# Nanobody substitutions against a DUF5615 domain-containing protein

The target is a DUF5615 domain-containing protein from a Chloroflexota bacterium.

Target sequence: MPLALLCDEHIDYDIIVGLVGQGIDAVSAQQIGLAATDDALILAEARRLGRVIYTGDDDYLLLNSSGILHPGIFYHHPLKYSIGQAIDAVATACQVLSAEEMANRVEFL

Starting nanobody, numbered sequentially along the chain: QVQLVESGGGLVQAGGSLRLSCAASERTSSINHMGWFRQAPGKEREFVAAISLIGGYTDYADSVKGRFTISRDNNKNTISLQMNSLKPEDTAVYYCAAGRFQLFFRRGGGELHWGQGTQVTVSS

This is the structural model for those sequences.
């Protein structure tokens, strides 16, 4: 029902804890053994797992522009939000957006 | 509530250009994206373009890509639509819309705030 997330390894862990606390299925790349893995491989694994990628890394925007298929990307600049604001924005997006409409798209939070 | 005010509509010959503007009365946490829809007589309202107010990321309908450019100004409460190479089929009422997520613009706009519309007429 709500979108599941694969969080980039640089996402503040307190955000991930807060998302889980709101019932969002969120894991970090580190938690699933993808620490220090190439971004394109992380996209491929996210697609296999059916997880939207949550990131502030511009490299994912470049990968999207190159035409690599993916389950969707939630992007915001790392400095845009406090931890609480990020949790609210991301959790709301997970709850109101569908996997079908997120496929191969970026939502700028 | 947020109010959206469009301006810049009018009559233009085919091949000509127009620039539409839309100002939002205030910025709120529910407004991260603004954009444009249009509705020709007897047709359903259709998405034209959207832009994120932070970062300036754009999305365009295929029918206008390459001819129309959406932009934001420095205060980020105003957007513009530069319409070049206008065709008679671009004739429509153009509506400004605003919302929290850019994907809401691809859903037909039920979660968006709406302006009153401005008429664009392109004569042959």
């Amino acid at each position: 029902m709500p979108l599941a997330l694969l969080c980039d390894e640089h996402i503040d862990y307190d955000i991930i804890v807060g998302l889980v606390g709101q019932g969002i299925d969120a894991v970090s790349a580190q938690q699933i053994g993808l620490a220090a893995t190439d971004d394109a491989l992380i996209l491929a694994e996210a697609r296999r797992l059916g997880r939207v990628i949550y990131t502030g890394d511009d490299d994912y925007l470049l990968l999207n522009s190159s035409g690599i298929l993916h389950p969707g990307i939630f992007y915001h600049h790392p400095l845009k939000y406090s931890i609480g604001q990020a949790i609210d924005a991301v959790a709301t997006a997970c709850q109101v957006l569908s996997a079908e409409e997120m496929a191969n798209r970026v939502e700028f939070l | 509530q947020v109010q959206l005010v469009e301006s810049g509509g009018g009559l233009v010959q085919a091949g000509g250009s127009l620039r539409l503007s839309c100002a939002a009365s205030e910025r709120t946490s529910s407004i991260n994206h603004m954009g444009w829809f249009r509705q020709a007589p007897g047709k359903e309202r259709e998405f034209v373009a959207a832009i994120s107010l932070i970062g300036g990321y754009t999305d365009y309908a295929d029918s206008v890509k390459g001819r129309f450019t959406i932009s934001r100004d420095n205060n980020k409460n105003t957007i513009s639509l530069q319409m070049n190479s206008l065709k008679p089929e671009d004739t429509a009422v153009y509506y400004c819309a605003a919302g929290r997520f850019q994907l809401f613009f691809r859903r037909g706009g039920g979660e968006l705030h709406w302006g009153q519309g401005t008429q664009v007429t392109v004569s042959s």

All structures and effects described here come from computation, not from experiment.

## Trial 1: F101H

F101H is predicted to diminish binding sharply relative to the reference, the best design so far, which here is the starting nanobody. In CDR3, F101 lies against the target's T92, A93, V96, E107 and L109. With histidine, the nanobody cannot be placed reliably. A smaller, more polar ring is probably a poor match for this largely nonpolar patch.

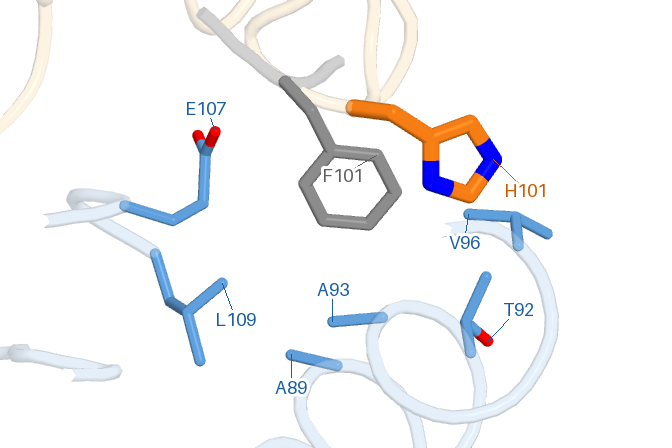
F101H overlaid on the reference pose near target T92, A93, V96 and L109, with the old side chain gray, the new one orange and target residues blue. Throughout, dashed lines are the polar contacts of just the one model drawn; the text goes by what most predictions agree on, which may be fewer bonds.

## Trial 2: Y57L

In CDR2, Y57L is predicted to be harmful. The tyrosine rests against target L61 and F108, whereas leucine keeps F108 but trades L61 for V106. Elsewhere, nanobody S52 reaches target F108, and F101 replaces F104 against target L97. A branched side chain may cover the L61/F108 surface less well than a flat ring.

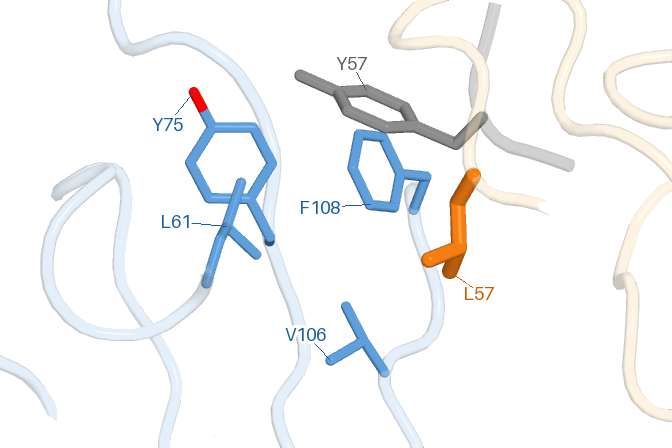
Y57L with target L61, Y75, V106 and F108.

## Trial 3: R100G

R100G is predicted to destabilize the complex severely. This CDR3 arginine forms a salt bridge with target D88 and leans on T92. Glycine can do neither, and the nanobody adopts a different pose in which G100 only grazes target E107 and F108. The charge pair likely helps to orient the loop, although glycine's added flexibility could also contribute.

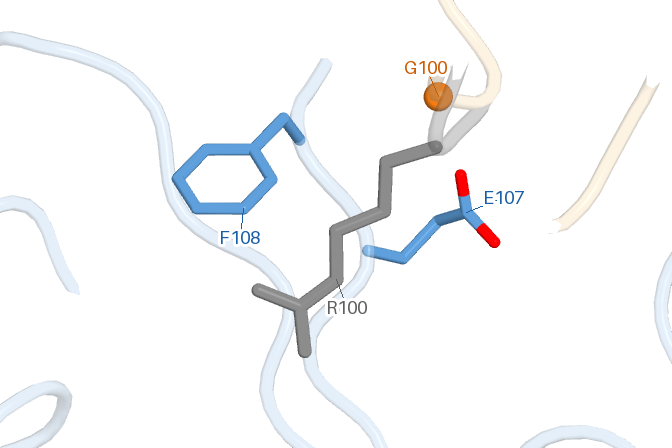
R100G near target E107 and F108, with the reference overlaid on the variant's pose.

## Trial 4: L103H

L103H is predicted to be harmless, with no clear gain either, so the reference stays. In CDR3, L103 touches target L97, E101 and M102, and its backbone hydrogen-bonds to E107. Histidine keeps that backbone bond, gives up L97, lies against R105 and E107, and adds hydrogen bonds to E107 and the E101 backbone.

Nanobody D59 loses its salt bridge to target R105, and nanobody F104 leaves target L97. The new polar contacts may offset these losses at a site that offers both charged and nonpolar partners.

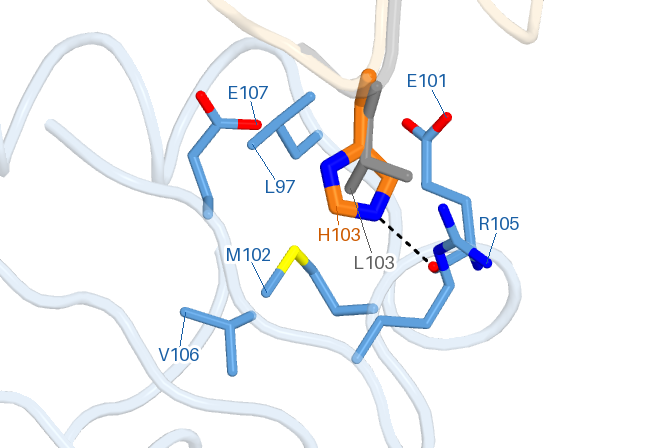
L103H among target L97, E101, M102, R105 and E107.

## Trial 5: F104S

A large drop in binding is predicted for F104S. The CDR3 phenylalanine covers target V96 and L97, and the serine variant has no dependable pose. A short, polar side chain presumably leaves these hydrophobic residues uncovered.

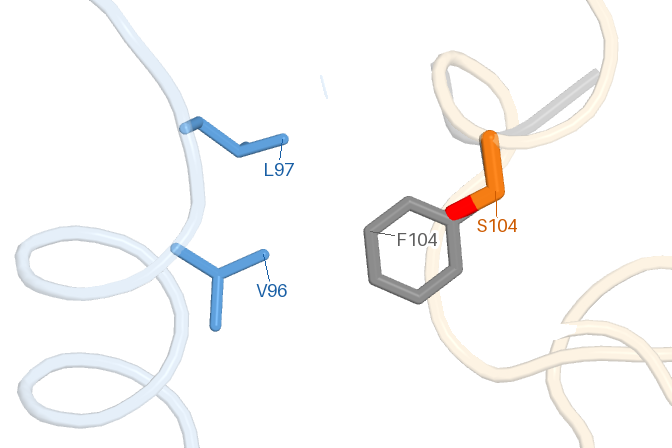
F104S beside target V96 and L97.

## Trial 6: Y57F

Y57F is predicted to leave binding about the same and is not carried forward. Phenylalanine meets target L61 and F108 just as tyrosine does. Together with Y57L, this suggests that the aromatic ring does the work at this CDR2 position and that the hydroxyl is dispensable.

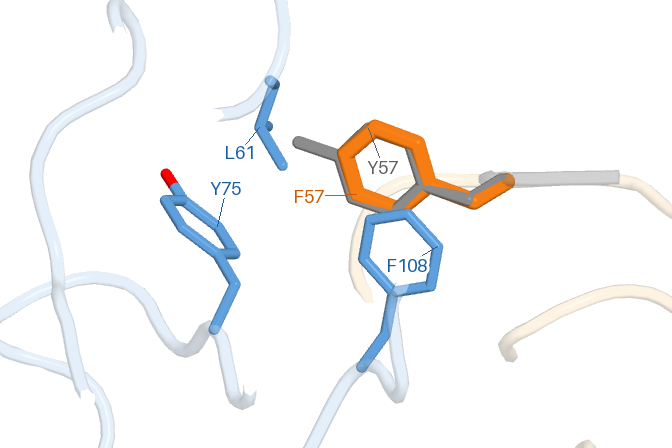
Y57F with target L61, Y75 and F108.

## Trial 7: H33R

In CDR1, H33R is predicted to be very harmful. H33 hydrogen-bonds to target E107 and to the backbone of F108, while also resting against F108. Arginine could in principle pair with the glutamate, yet no reliable placement emerges. It may be too long to reproduce the compact histidine's hydrogen-bond geometry.

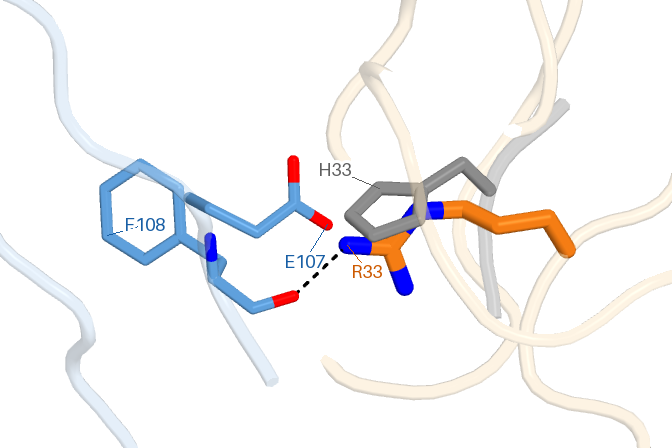
H33R next to target E107 and F108.

## Trial 8: F101Y

F101Y is predicted to destabilize the complex, though less drastically than F101H. Tyrosine retains the contacts with target A93, V96, E107 and L109, reaches L97 and hydrogen-bonds to the A93 backbone. It loses target T92, however, and nanobody F104 loses target L97. Both replacements at this CDR3 position add polarity, which suggests that the patch prefers a purely nonpolar ring.

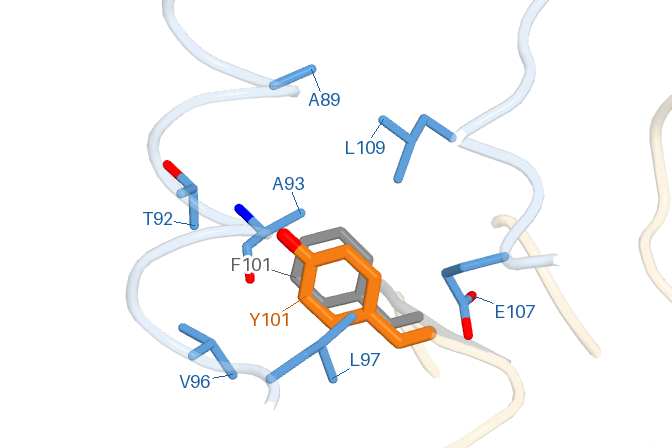
F101Y among target T92, A93, V96, L97, E107 and L109.

## Trial 9: R107L

Binding is predicted to diminish greatly with R107L. This CDR3 arginine makes a salt bridge with target E101 and a hydrogen bond to the backbone of V96. A leucine side chain offers neither a charge nor a hydrogen-bond donor, which probably explains why the variant's position on the target is uncertain.

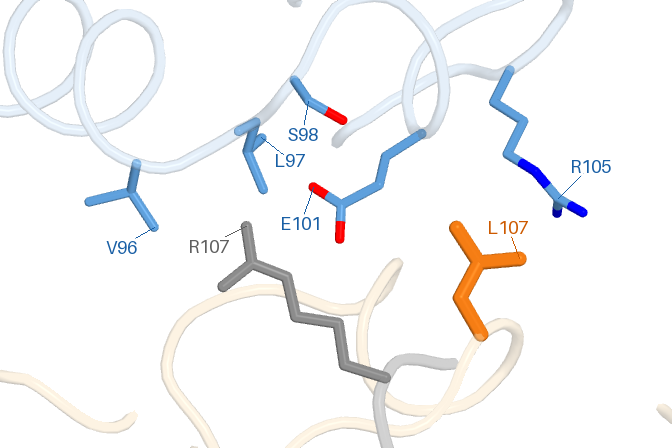
R107L near target V96, L97 and E101.

## Trial 10: Y57G

Y57G is predicted to diminish binding. Without the CDR2 ring, the contact with target L61 disappears and only a glancing one with F108 remains. Nanobody S52, I54 and F101 pick up target F108, L109 and L97, respectively, but these additions apparently do not make up for the missing aromatic surface.

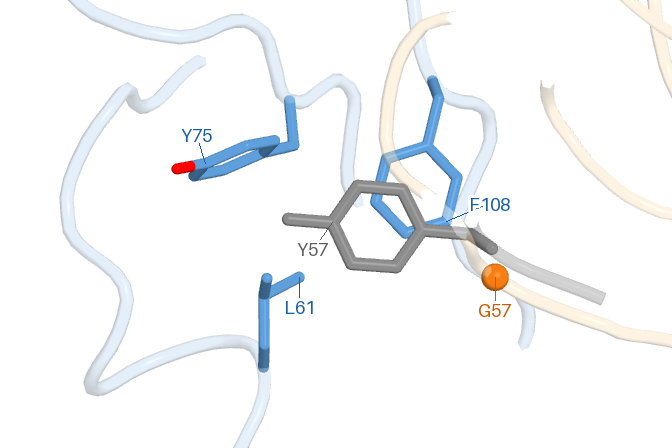
Y57G with target L61, Y75 and F108.

## Trial 11: G56D

The CDR2 substitution G56D is predicted to be harmful. Neither glycine nor aspartate makes a lasting contact with the target, but neighboring Y57 loses target L61, and nanobody D59 loses its salt bridge to target R105. The effect is therefore likely indirect: glycine may allow a loop shape that aspartate disfavors.

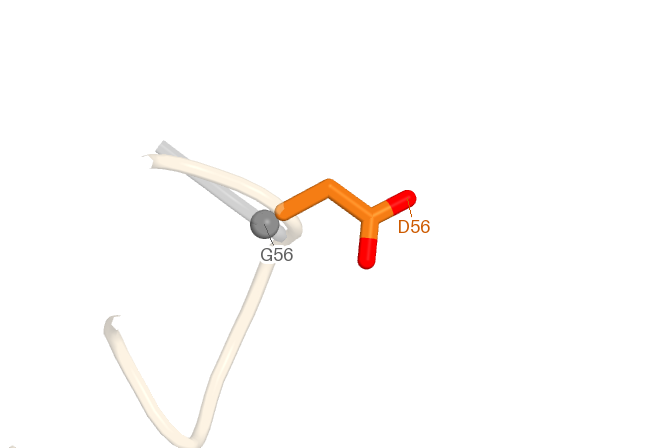
G56D, with no target residue close enough to be drawn.

## Trial 12: R106Y

R106Y is predicted to destabilize the complex. In CDR3, R106 sits close to target R105, a like charge, and tyrosine replaces that pairing with a packing contact. Meanwhile, the salt bridge from nanobody D59 to target R105 disappears, and nanobody F101 takes over target L97 from F104.

Removing an apparent repulsion is evidently not enough. The contacts do not fully explain the result, since the same losses accompany the neutral L103H.

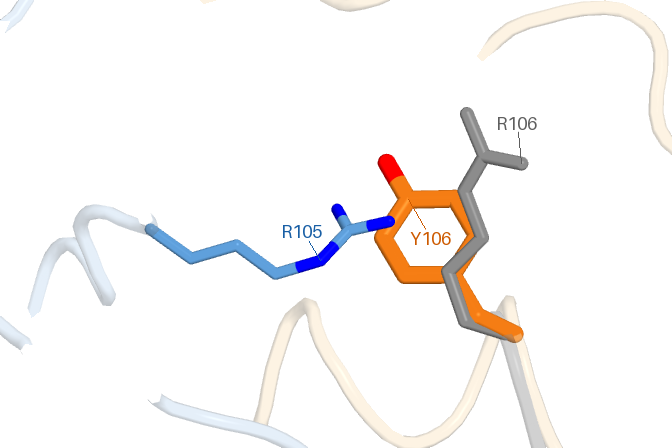
R106Y beside target R105.

## Trial 13: H33M

H33M is predicted to diminish binding severely, and the variant has no trustworthy pose. Methionine could offer target F108 a nonpolar surface, but it cannot donate the hydrogen bonds that the CDR1 histidine makes with target E107 and the F108 backbone. Taken with H33R, this points to a need for both the right shape and the right polarity.

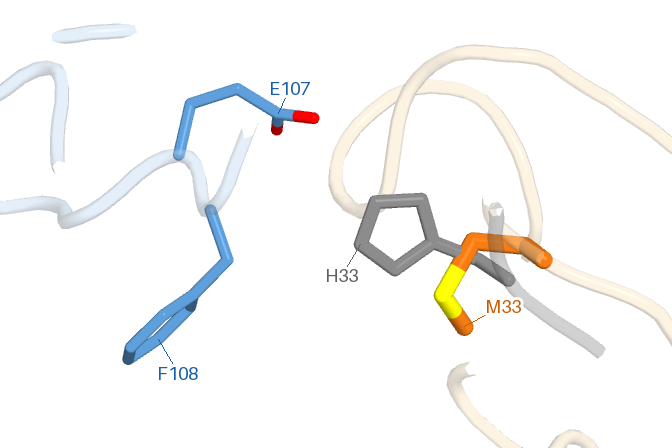
H33M next to target E107 and F108.

## Trial 14: Q102G

Q102G is predicted to boost binding, and the variant becomes the reference. The CDR3 glutamine engages target E107 through a backbone hydrogen bond, which glycine preserves. In CDR1, N32 now hydrogen-bonds to target K80 and to the backbone of F108. Removing a side chain with no steady contact of its own may give the loops room or flexibility to settle closer to the target.

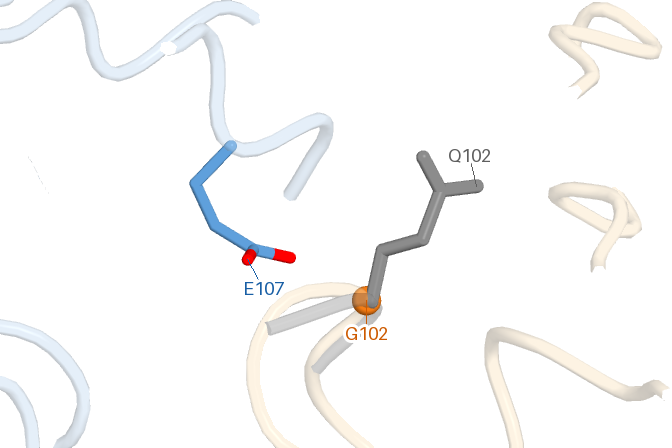
Q102G beside target E107.

## Trial 15: H33L

Made on the Q102G reference, H33L is predicted to destabilize the complex greatly. Leucine is fairly close to histidine in size, but its side chain cannot hydrogen-bond to target E107 or the F108 backbone. As with arginine and methionine, no credible pose results, so bulk alone seems insufficient at this CDR1 position.

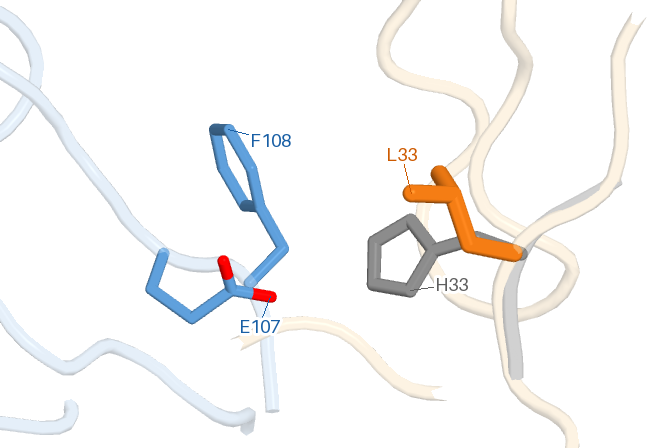
H33L overlaid on the reference pose near target E107 and F108.

## Trial 16: I54W

I54W is predicted to be helpful and joins Q102G in the reference. In CDR2, isoleucine touches only target K80, while tryptophan keeps K80 and extends to H77. The broad indole ring plausibly covers more of this target loop, as it suits both a histidine ring and the long side chain of lysine.

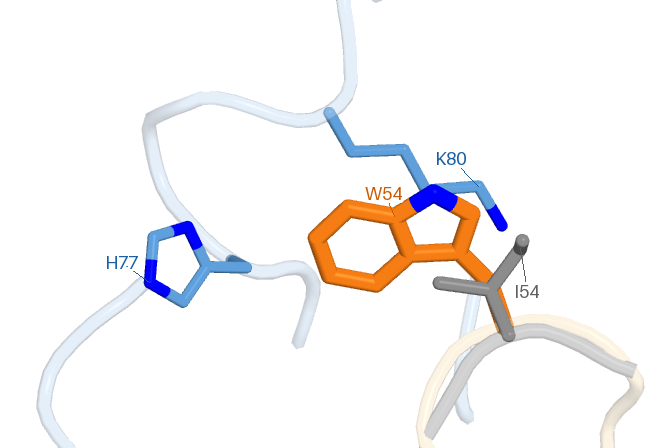
I54W with target H77 and K80.

## Final design

The best design is I54W/Q102G. It is predicted to bind far better than the starting nanobody, and its interface is modelled with confidence.

Final sequence: QVQLVESGGGLVQAGGSLRLSCAASERTSSINHMGWFRQAPGKEREFVAAISLWGGYTDYADSVKGRFTISRDNNKNTISLQMNSLKPEDTAVYYCAAGRFGLFFRRGGGELHWGQGTQVTVSS

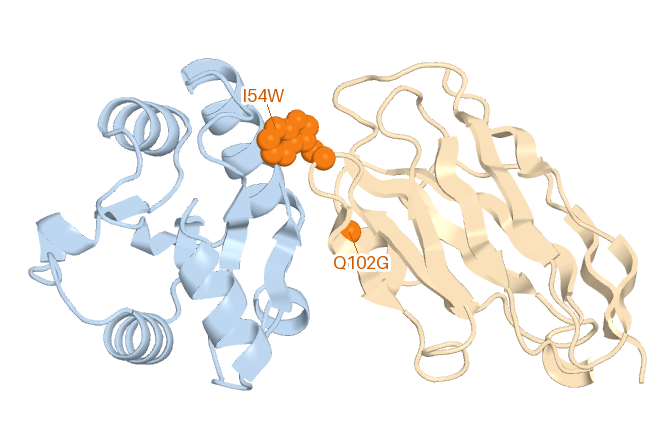
The whole final complex, with the target pale blue, the nanobody pale orange and the I54W/Q102G positions marked by orange spheres.

## What the target wants from a binder

The predictions favor hydrophobic rings over the target's helical patch. Nanobody F101 covers target T92, A93, V96, L97, E107 and L109, and F104 covers target V96 and L97. Arginines secure this stretch of CDR3, with R100 paired to target D88 and R107 to target E101.

Along the target strand carrying E107 and F108, the predictions favor precise hydrogen bonding. Nanobody H33 tolerates none of the replacements tried, and the backbone at positions 102 and 103 bonds to target E107. Glycine is preferred over glutamine at 102, where it coincides with N32 reaching target K80 and the F108 backbone. Position 103 accepts leucine or histidine.

In CDR2, aromatic side chains are favored: tryptophan at 54 against target H77 and K80, and tyrosine or phenylalanine at 57 against target L61 and F108.

The predictions argue against polar replacements for nanobody F101 or F104, removing the arginine at 100 or 107, and replacing H33. They also disfavor leucine or glycine at 57, aspartate at 56 even though it makes no steady target contact, and tyrosine at 106 even though it removes a like-charge pair.